# Sequence changes in a minibinder against RimM

The target was ribosome maturation factor RimM from Bacteroidota.

Target sequence: MISEKDIIKIGSTQKPYGIKGEIVILFSREEFAEADSEYYFLMIDGIPVPFFIEEFTFTTDRSARVKFEDIEDEKDASKYLNLDVYISRSILTEENPEIEESWHLFVGYDIVDQSGNMIGTISDVDDSTLNVLFILSKDDEELLIPATEDFIIMIDDENKVIEMNLPEGLIDS

Starting binder sequence: PTAAELKARMLETAAKLKERFPDHPEAGYWVRIVDGNVEDVESPRLLQRALNMARRALAKLLAQ

Backbone model:
């Protein structure tokens, strides 16, 4: 059974491409697209389901057309849109050691503050600017926390928790 | 390098994978990766990335 601590989100499925069942995947970072993995997990109803890759063709630095085994036409491909895409954490870190410094590896971690308060779970990372932000989900609301070493007190990879020293005005409470 | 030169290098890498590892599933996977990018990609930057990936896969298999 695959634990959430053993996988990491690398992108999402976007739309079908062509007639043979290819699916466009948008990756959160270009290095995620370079991972040496023969399969991806697609998150279906909260369950990471493995799909083996038959073909992978770049379309941009952060996107590719992917042909999965057993997805053979556009109709089948259309069933797998807007799904989160994951791979094994070990595959990413073994093939790209510098990626261990990527803030995207912390998707799925809980953030707690310096007083022990649960702030939220990292659902995504916004690196569209030089100021990288963790995007957290809590109580149907979105919180944005700067992804910077300046705020980090401790990282507990076994429990998937990041303890952060957050400025008082950063969290609107 | 031009797209044509990069495609030629990619096909050379795929040929080595086929020759050295003809029935290995991982080698077959990388041959398919090369073929798809050679067929459909014209950007030299994207072709260089695919070539780098295929070369790493070949080196990994040779080291086993």
């Amino acid at each position: 059974m695959i634990s959430e601590k053993d996988i990491i989100k690398i992108g999402s499925t976007q739309k079908p491409y062509g007639i043979k069942g290819e699916i466009v995947i948008l990756f959160s970072r270009e290095e995620f697209a370079e991972a040496d993995s023969e399969y991806y997990f697609l998150m279906i109803d909260g369950i990471p389901v493995p799909f083996f890759i038959e073909e992978f063709t770049f379309t941009t630095d952060r996107s590719a057309r992917v042909k999965f085994e057993d997805i053979e036409d556009e109709k089948d491909a259309s069933k797998y849109l807007n799904l989160d895409v994951y791979i094994s954490r070990s595959i990413l870190t073994e093939e790209n050691p510098e990626i261990e410094e990527s803030w995207h590896l912390f998707v799925g971690y809980d953030i707690v503050d310096q007083s022990g308060n649960m702030i939220g779970t990292i659902s995504d990372v916004d690196d569209s600017t030089l100021n990288v932000l963790f995007i957290l989900s809590k109580d149907d609301e979105e919180l944005l926390i700067p992804a910077t070493e300046d705020f980090i007190i401790m990282i507990d990879d076994e429990n998937k928790v990041i303890e952060m020293n957050l400025p008082e005005g950063l969290i609107d409470s | 390098p031009t797209a044509a030169e990069l495609k030629a290098r990619m096909l050379e890498t795929a040929a080595k994978l086929k020759e050295r590892f003809p029935d290995h599933p991982e080698a077959g996977y990388w041959v398919r990766i090369v073929d798809g990018n050679v067929e459909d990609v014209e950007s030299p930057r994207l072709l260089q990335r695919a070539l780098n990936m295929a070369r790493r896969a070949l080196a990994k298999l040779l080291a086993q």

All structures and outcomes were computed rather than measured, with the effect of each change inferred from a predicted complex.

## Design 1

With lysine in place of Arg32, leucine in place of Asp40 and isoleucine in place of Arg45, predicted binding was weaker than for the starting binder, which remained the current lead. Arg32 had hydrogen-bonded to the target's Glu54 backbone, while Asp40 and Arg45 had formed salt bridges with its Arg65 and Asp61. No reliable pose emerged. Losing those charge pairs was a plausible cause, but no change was isolated.

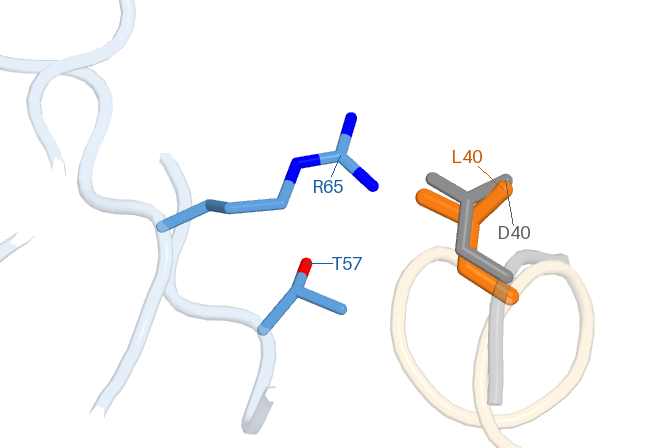
Leucine (new, orange) in place of Asp40 (old, gray), with target Thr57 and Arg65 (blue). Throughout, dashed lines are the polar contacts of just the one model drawn; the text goes by what most predictions agree on, which may be fewer bonds.

## Design 2

Tryptophan in place of Ile33 and leucine in place of Arg49 weakened predicted binding. Ile33 had rested against target Glu55 and Phe56, and Arg49 had paired with target Glu34 and Asp61 and made backbone hydrogen bonds. Leucine's side chain could do neither, and tryptophan may have been too bulky, though the pose was uncertain.

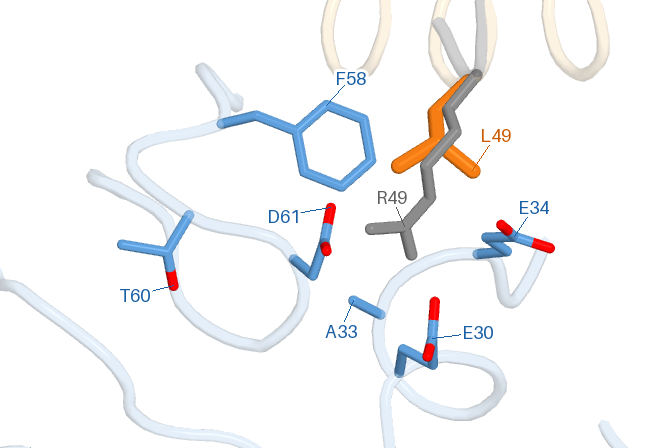
Leucine in place of Arg49, overlaid on the earlier pose, with target Glu30, Ala33, Glu34, Phe58, Thr60 and Asp61.

## Design 3

Lysine in place of Trp30 gave weaker predicted binding. The tryptophan had lain against target Asp36 and hydrogen-bonded to it. Although lysine offered a complementary charge, the binder could not be placed reliably, suggesting that the broad ring mattered more.

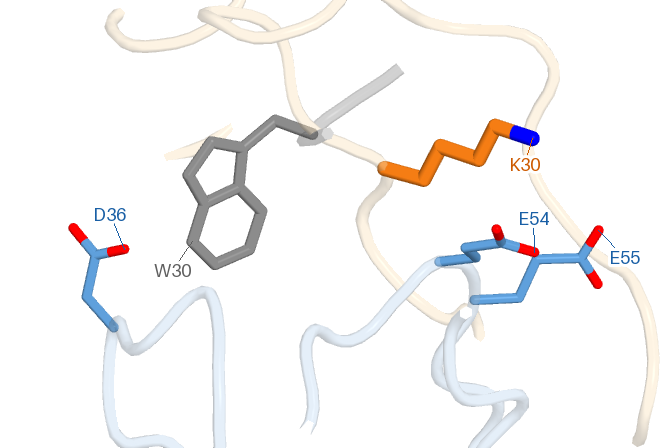
Lysine in place of Trp30, overlaid on the earlier pose, with target Asp36, Glu54 and Glu55.

## Design 4

With valine in place of Glu26, binding was predicted to be weaker. Glu26 had touched target Glu38, close to the negative charges of that residue and target Asp36. Removing a like charge might have helped, so the contacts did not explain the result, and no dependable pose was found.

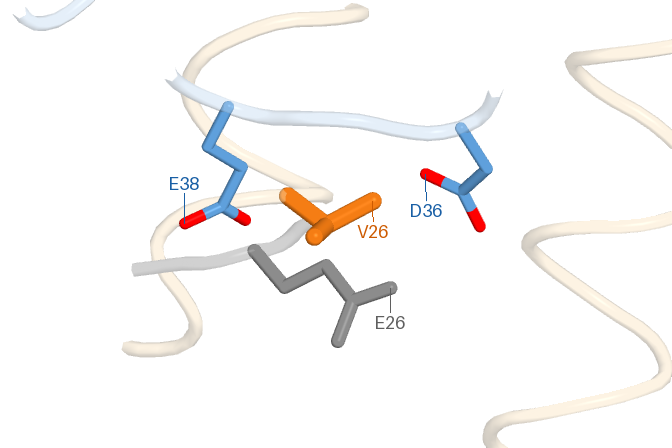
Valine in place of Glu26, overlaid on the earlier pose, with target Asp36 and Glu38.

## Design 5

Methionine in place of Glu26 came with arginine in place of Leu46, and predicted binding weakened. Leu46 had nestled against target Phe58, Thr60 and Asp61. A charged side chain may have suited the aromatic ring poorly, but the uncertain pose and the second change left the cause open.

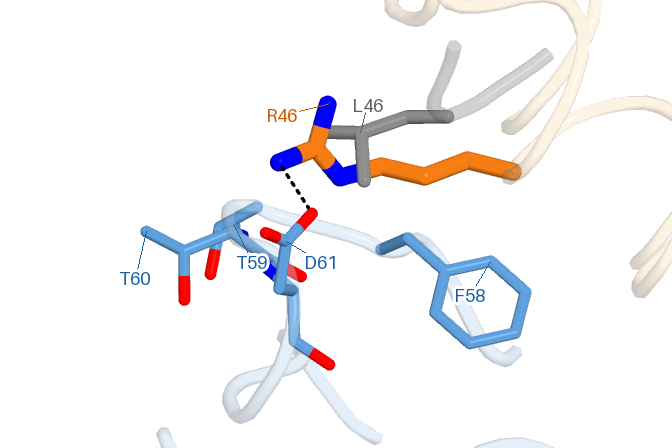
Arginine in place of Leu46, with target Phe58, Thr59, Thr60 and Asp61.

## Design 6

Glutamine in place of Arg45 made predicted binding weaker. Neutral glutamine could not reproduce arginine's salt bridge with target Asp61, and the binder's placement became doubtful. As with Design 1, the result suggested that positive charge was useful here.

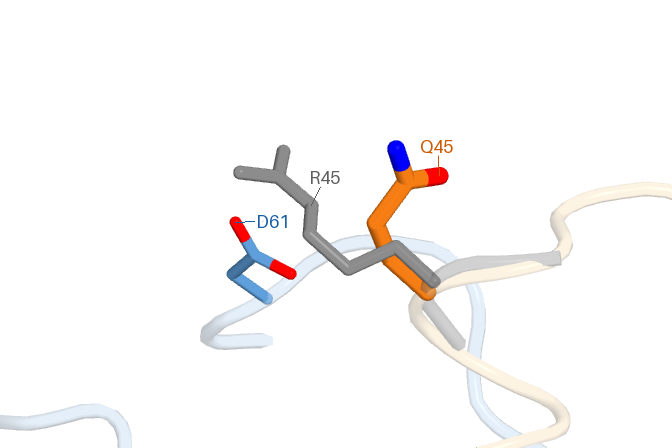
Glutamine in place of Arg45, overlaid on the earlier pose, with target Asp61.

## Design 7

Valine in place of Ile33 strengthened predicted binding, and this design became the current lead. Isoleucine had pressed against target Glu55 and Phe56, whereas the shorter valine only grazed Phe56. Binder Tyr29 also lost its hydrogen bond to the target's Ser37 backbone and its contact with target Glu38. These losses did not explain the gain, although a smaller residue may have let the helix settle more comfortably.

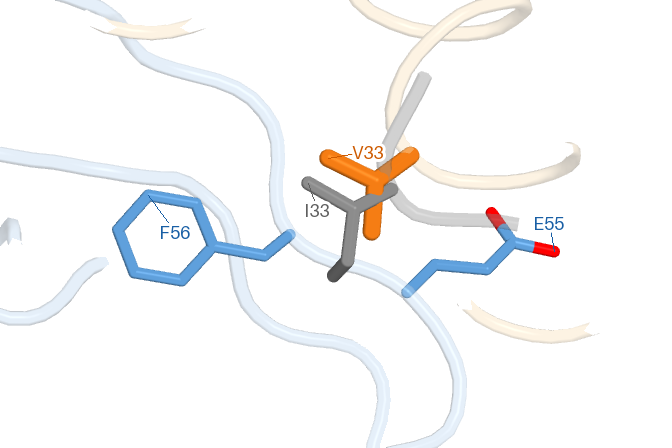
Valine in place of Ile33, with target Glu55 and Phe56.

## Design 8

With lysine in place of Leu46, asparagine in place of Arg56 and histidine in place of Lys60, predicted binding was far weaker. The original residues, all on the binder's third helix, had respectively covered target Phe58, hydrogen-bonded to the target's Glu34 backbone and paired with its Asp36. Disturbing any of these could have contributed, and no reliable pose remained.

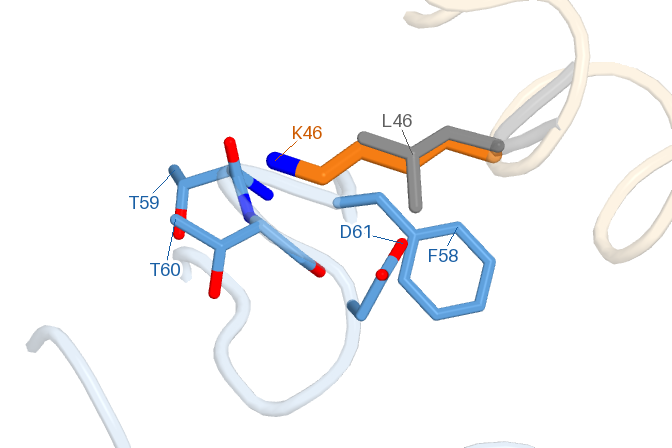
Lysine in place of Leu46, overlaid on the earlier pose, with target Phe58, Thr59, Thr60 and Asp61.

## Design 9

Threonine in place of Asn37, tyrosine in place of Val41 and glycine in place of Arg56 greatly weakened predicted binding. Asn37 had hydrogen-bonded to the backbone of target Phe56 and Phe58, while Val41, in a binder loop, only brushed that strand. The new pose was uncertain. Threonine lacks asparagine's amide and glycine can destabilize a helix, so several causes were possible.

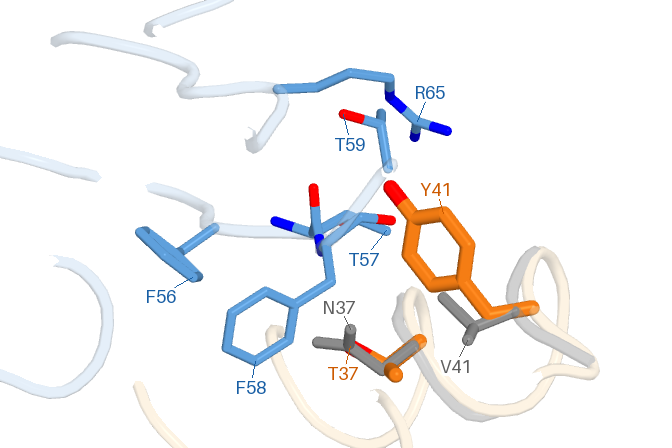
Tyrosine in place of Val41 and threonine in place of Asn37, overlaid on the earlier pose, with target Phe56 through Thr59 and Arg65.

## Design 10

Leucine in place of Asn37 and lysine in place of Arg56 left predicted binding much weaker. Both original side chains had hydrogen-bonded to the target's backbone. Leucine could not do so, whereas lysine at least kept arginine's charge. That cast suspicion on position 37, but neither change was tested alone and the pose was unreliable.

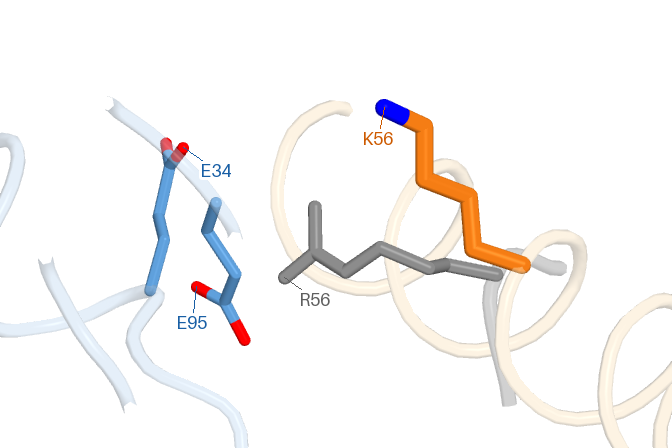
Lysine in place of Arg56, overlaid on the earlier pose, with target Glu34 and Glu95.

## Design 11

This design put phenylalanine in place of Tyr29 and isoleucine in place of Val33. Predicted binding was far weaker, with no trustworthy pose. Tyr29 had leaned on target Ile53 and Glu54. Reversing Design 7 probably contributed, so the cost of losing tyrosine's hydroxyl could not be separated.

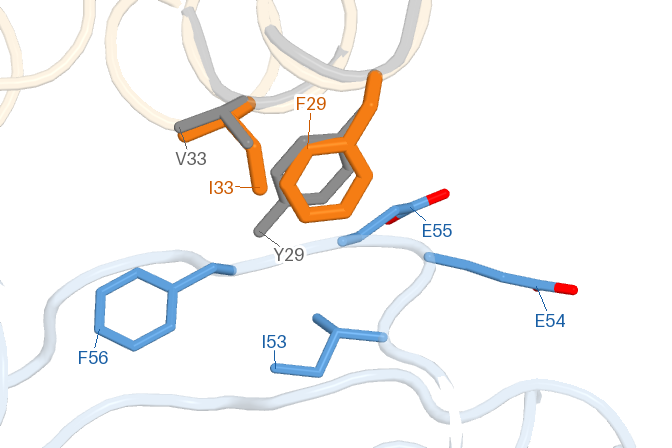
Phenylalanine in place of Tyr29 and isoleucine in place of Val33, overlaid on the earlier pose, with target Ile53 through Phe56.

## Design 12

With arginine in place of Glu26 and valine in place of Met53, predicted binding was stronger, and both changes entered the current lead. Where glutamate had faced like charges, Arg26 formed a salt bridge with target Asp36, hydrogen-bonded to the target's Ser37 backbone and lay against its Glu38. Val53 kept methionine's contact with target Glu34 but lost Phe56 and Phe58. The pose shifted, and binder Arg56 lost its backbone hydrogen bond. Turning repulsion into attraction was a plausible benefit, though the changes came together.

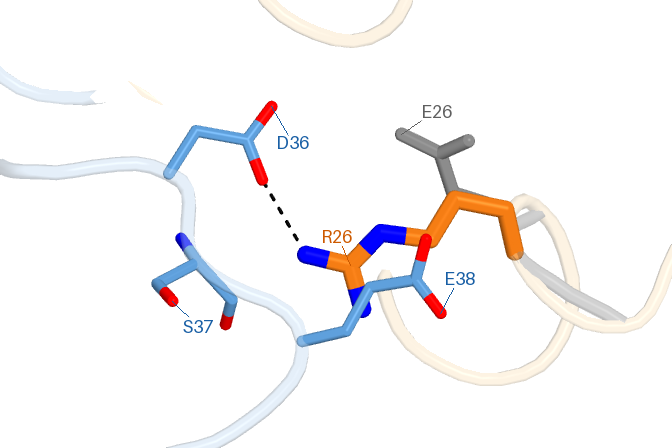
Arginine in place of Glu26, with the old binder overlaid on the new pose beside target Asp36, Ser37 and Glu38.

## Design 13

Isoleucine in place of Val34, arginine in place of Gly36 and glutamate in place of Leu62 gave stronger predicted binding, and all were carried forward. Gly36 had scarcely reached target Thr57, while Arg36 rested on target Glu55. Position 34 made no steady contact before or after, and position 62 lost its contacts with target Pro167, Gly169 and Leu170. The new contact or a steadier helix without glycine may have helped, but no single change could be credited.

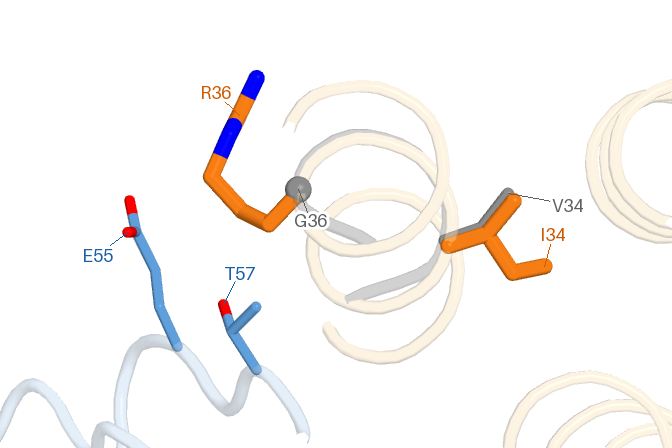
Arginine in place of Gly36 and isoleucine in place of Val34, with target Glu55 and Thr57.

## Design 14

Methionine in place of Val53 strengthened predicted binding, making this design the current lead. Valine had reached only target Glu34, but the longer methionine regained target Phe58, a suitable partner for its nonpolar chain. Elsewhere, binder Arg36 gained a salt bridge with target Glu55, and binder Leu46 lost touch with target Thr59. The result suggested that Arg26 had driven the gain in Design 12.

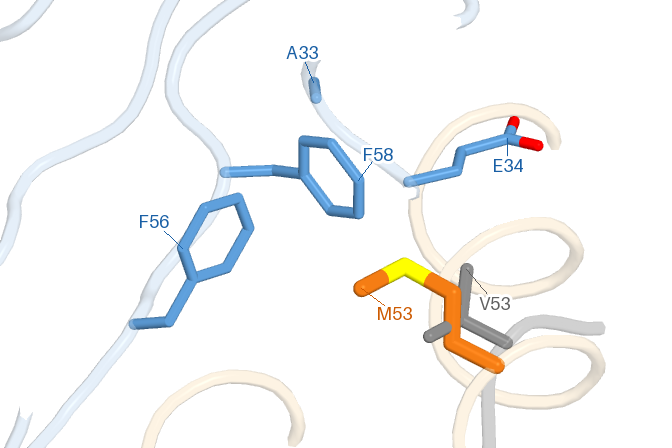
Methionine in place of Val53, with target Ala33, Glu34, Phe56 and Phe58.

## Design 15

With leucine in place of Tyr29, predicted binding was weaker. Leucine kept the contacts with target Ile53 and Glu54 and added Glu38. Binder Arg26 also gained a salt bridge with target Glu38, and binder Val33 settled against target Phe56. The added contacts did not account for the decline.

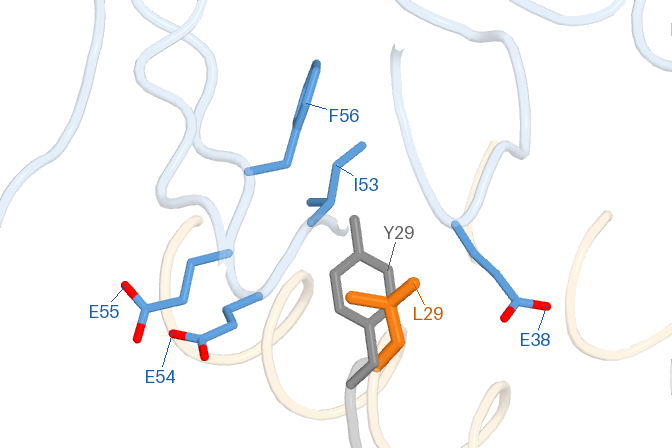
Leucine in place of Tyr29, with target Glu38 and Ile53 through Phe56.

## Design 16

Glutamate in place of Ala50 made predicted binding far weaker. Both residues touched target Phe58, but glutamate brought bulk and charge against the ring. Binder Asn37 lost its hydrogen bond to that residue's backbone, and binder Arg56 and Lys60 lost salt bridges with target Glu34 and Asp36. Alanine's small size probably allowed the close approach these interactions required.

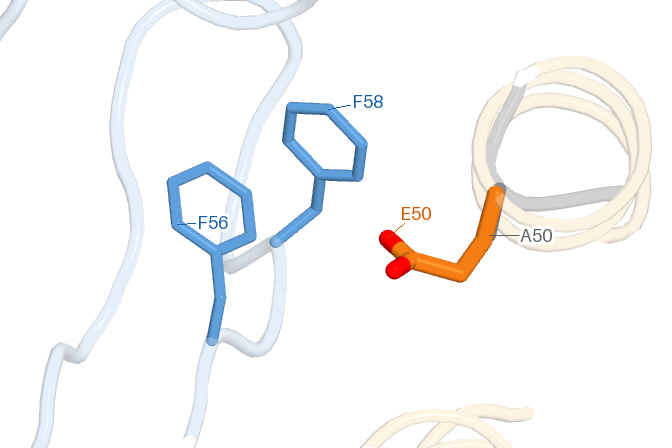
Glutamate in place of Ala50, with target Phe56 and Phe58.

## Design 17

With proline in place of Arg36, binding was predicted to be much weaker. Arginine had paired with target Glu55, despite the like charge of target Lys20 nearby. Proline removed that pairing and probably distorted the binder's second helix, though no reliable pose was available to confirm this.

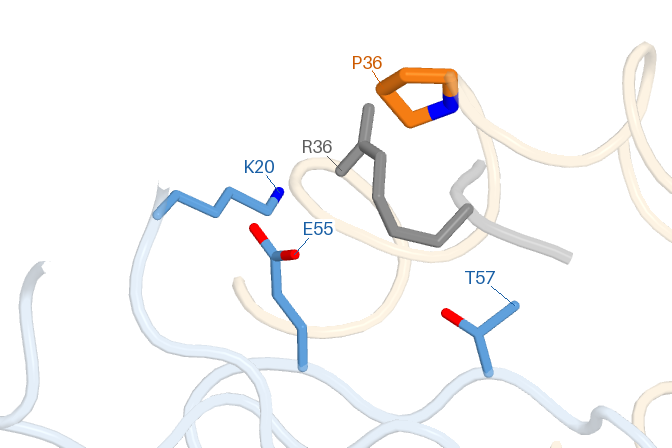
Proline in place of Arg36, overlaid on the earlier pose, with target Lys20, Glu55 and Thr57.

## Design 18

Glutamate in place of Arg26 and tyrosine in place of Leu46 sharply weakened predicted binding. Glutamate gave up the salt bridge with target Asp36 and restored a like charge, while tyrosine may have crowded target Phe58 and Thr60, where leucine had fitted. The pose was uncertain, and the two effects were not separated.

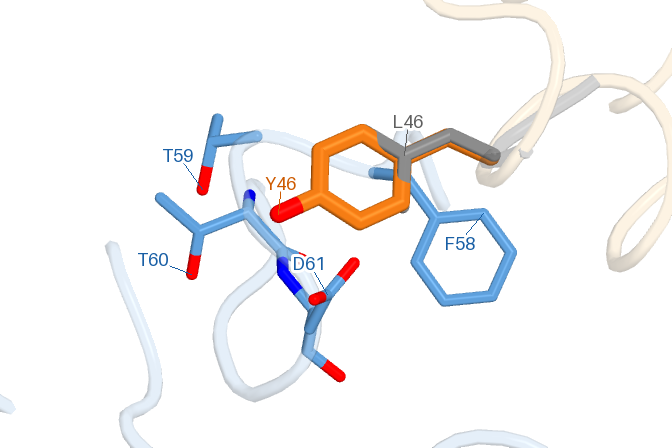
Tyrosine in place of Leu46, overlaid on the earlier pose, with target Phe58, Thr59, Thr60 and Asp61.

## What the predictions favored

Design 14 was the best overall, with a confidently modelled interface and far stronger predicted binding than the start. It carried forward Arg26, Val33, Ile34, Arg36 and Glu62.

Final binder sequence: PTAAELKARMLETAAKLKERFPDHPRAGYWVRVIDRNVEDVESPRLLQRALNMARRALAKLEAQ

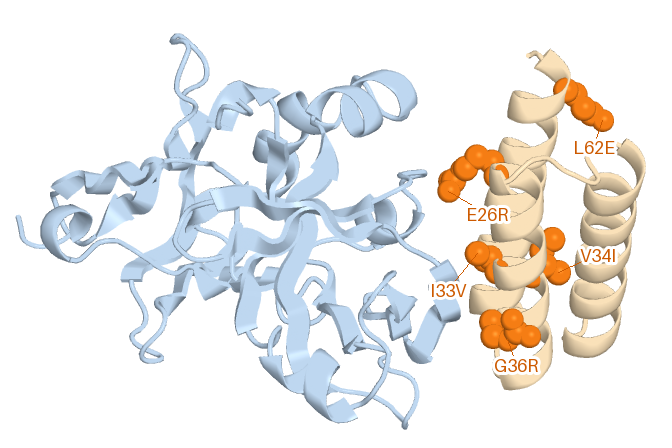
The final complex, with the target pale blue, the binder pale orange and side chains that differ from the start as orange spheres.

Against this acidic surface, the predictions favored positive side chains. Binder Arg26 and Lys60 paired with target Asp36, Arg36 with target Glu55, Arg45 with target Glu30 and Asp61, and Arg49 and Arg56 with target Glu34. Binder Asp40 supplied the opposite pairing, with target Arg65.

Around target Phe58, they favored nonpolar binder residues of matched size: leucine at 46, a small alanine at 50 and a long methionine at 53. On the binder's second helix, they favored aromatic Tyr29 and Trp30 and valine over isoleucine at 33, with Arg32 and Asn37 hydrogen-bonding to the target strand's backbone.

The predictions argued against glutamate at binder positions 26 and 50, proline at 36 and loss of the charge at 45. Less certainly, because other changes came with them, they also disfavored replacing Asn37 or Arg49 and putting charged or bulky residues at 46.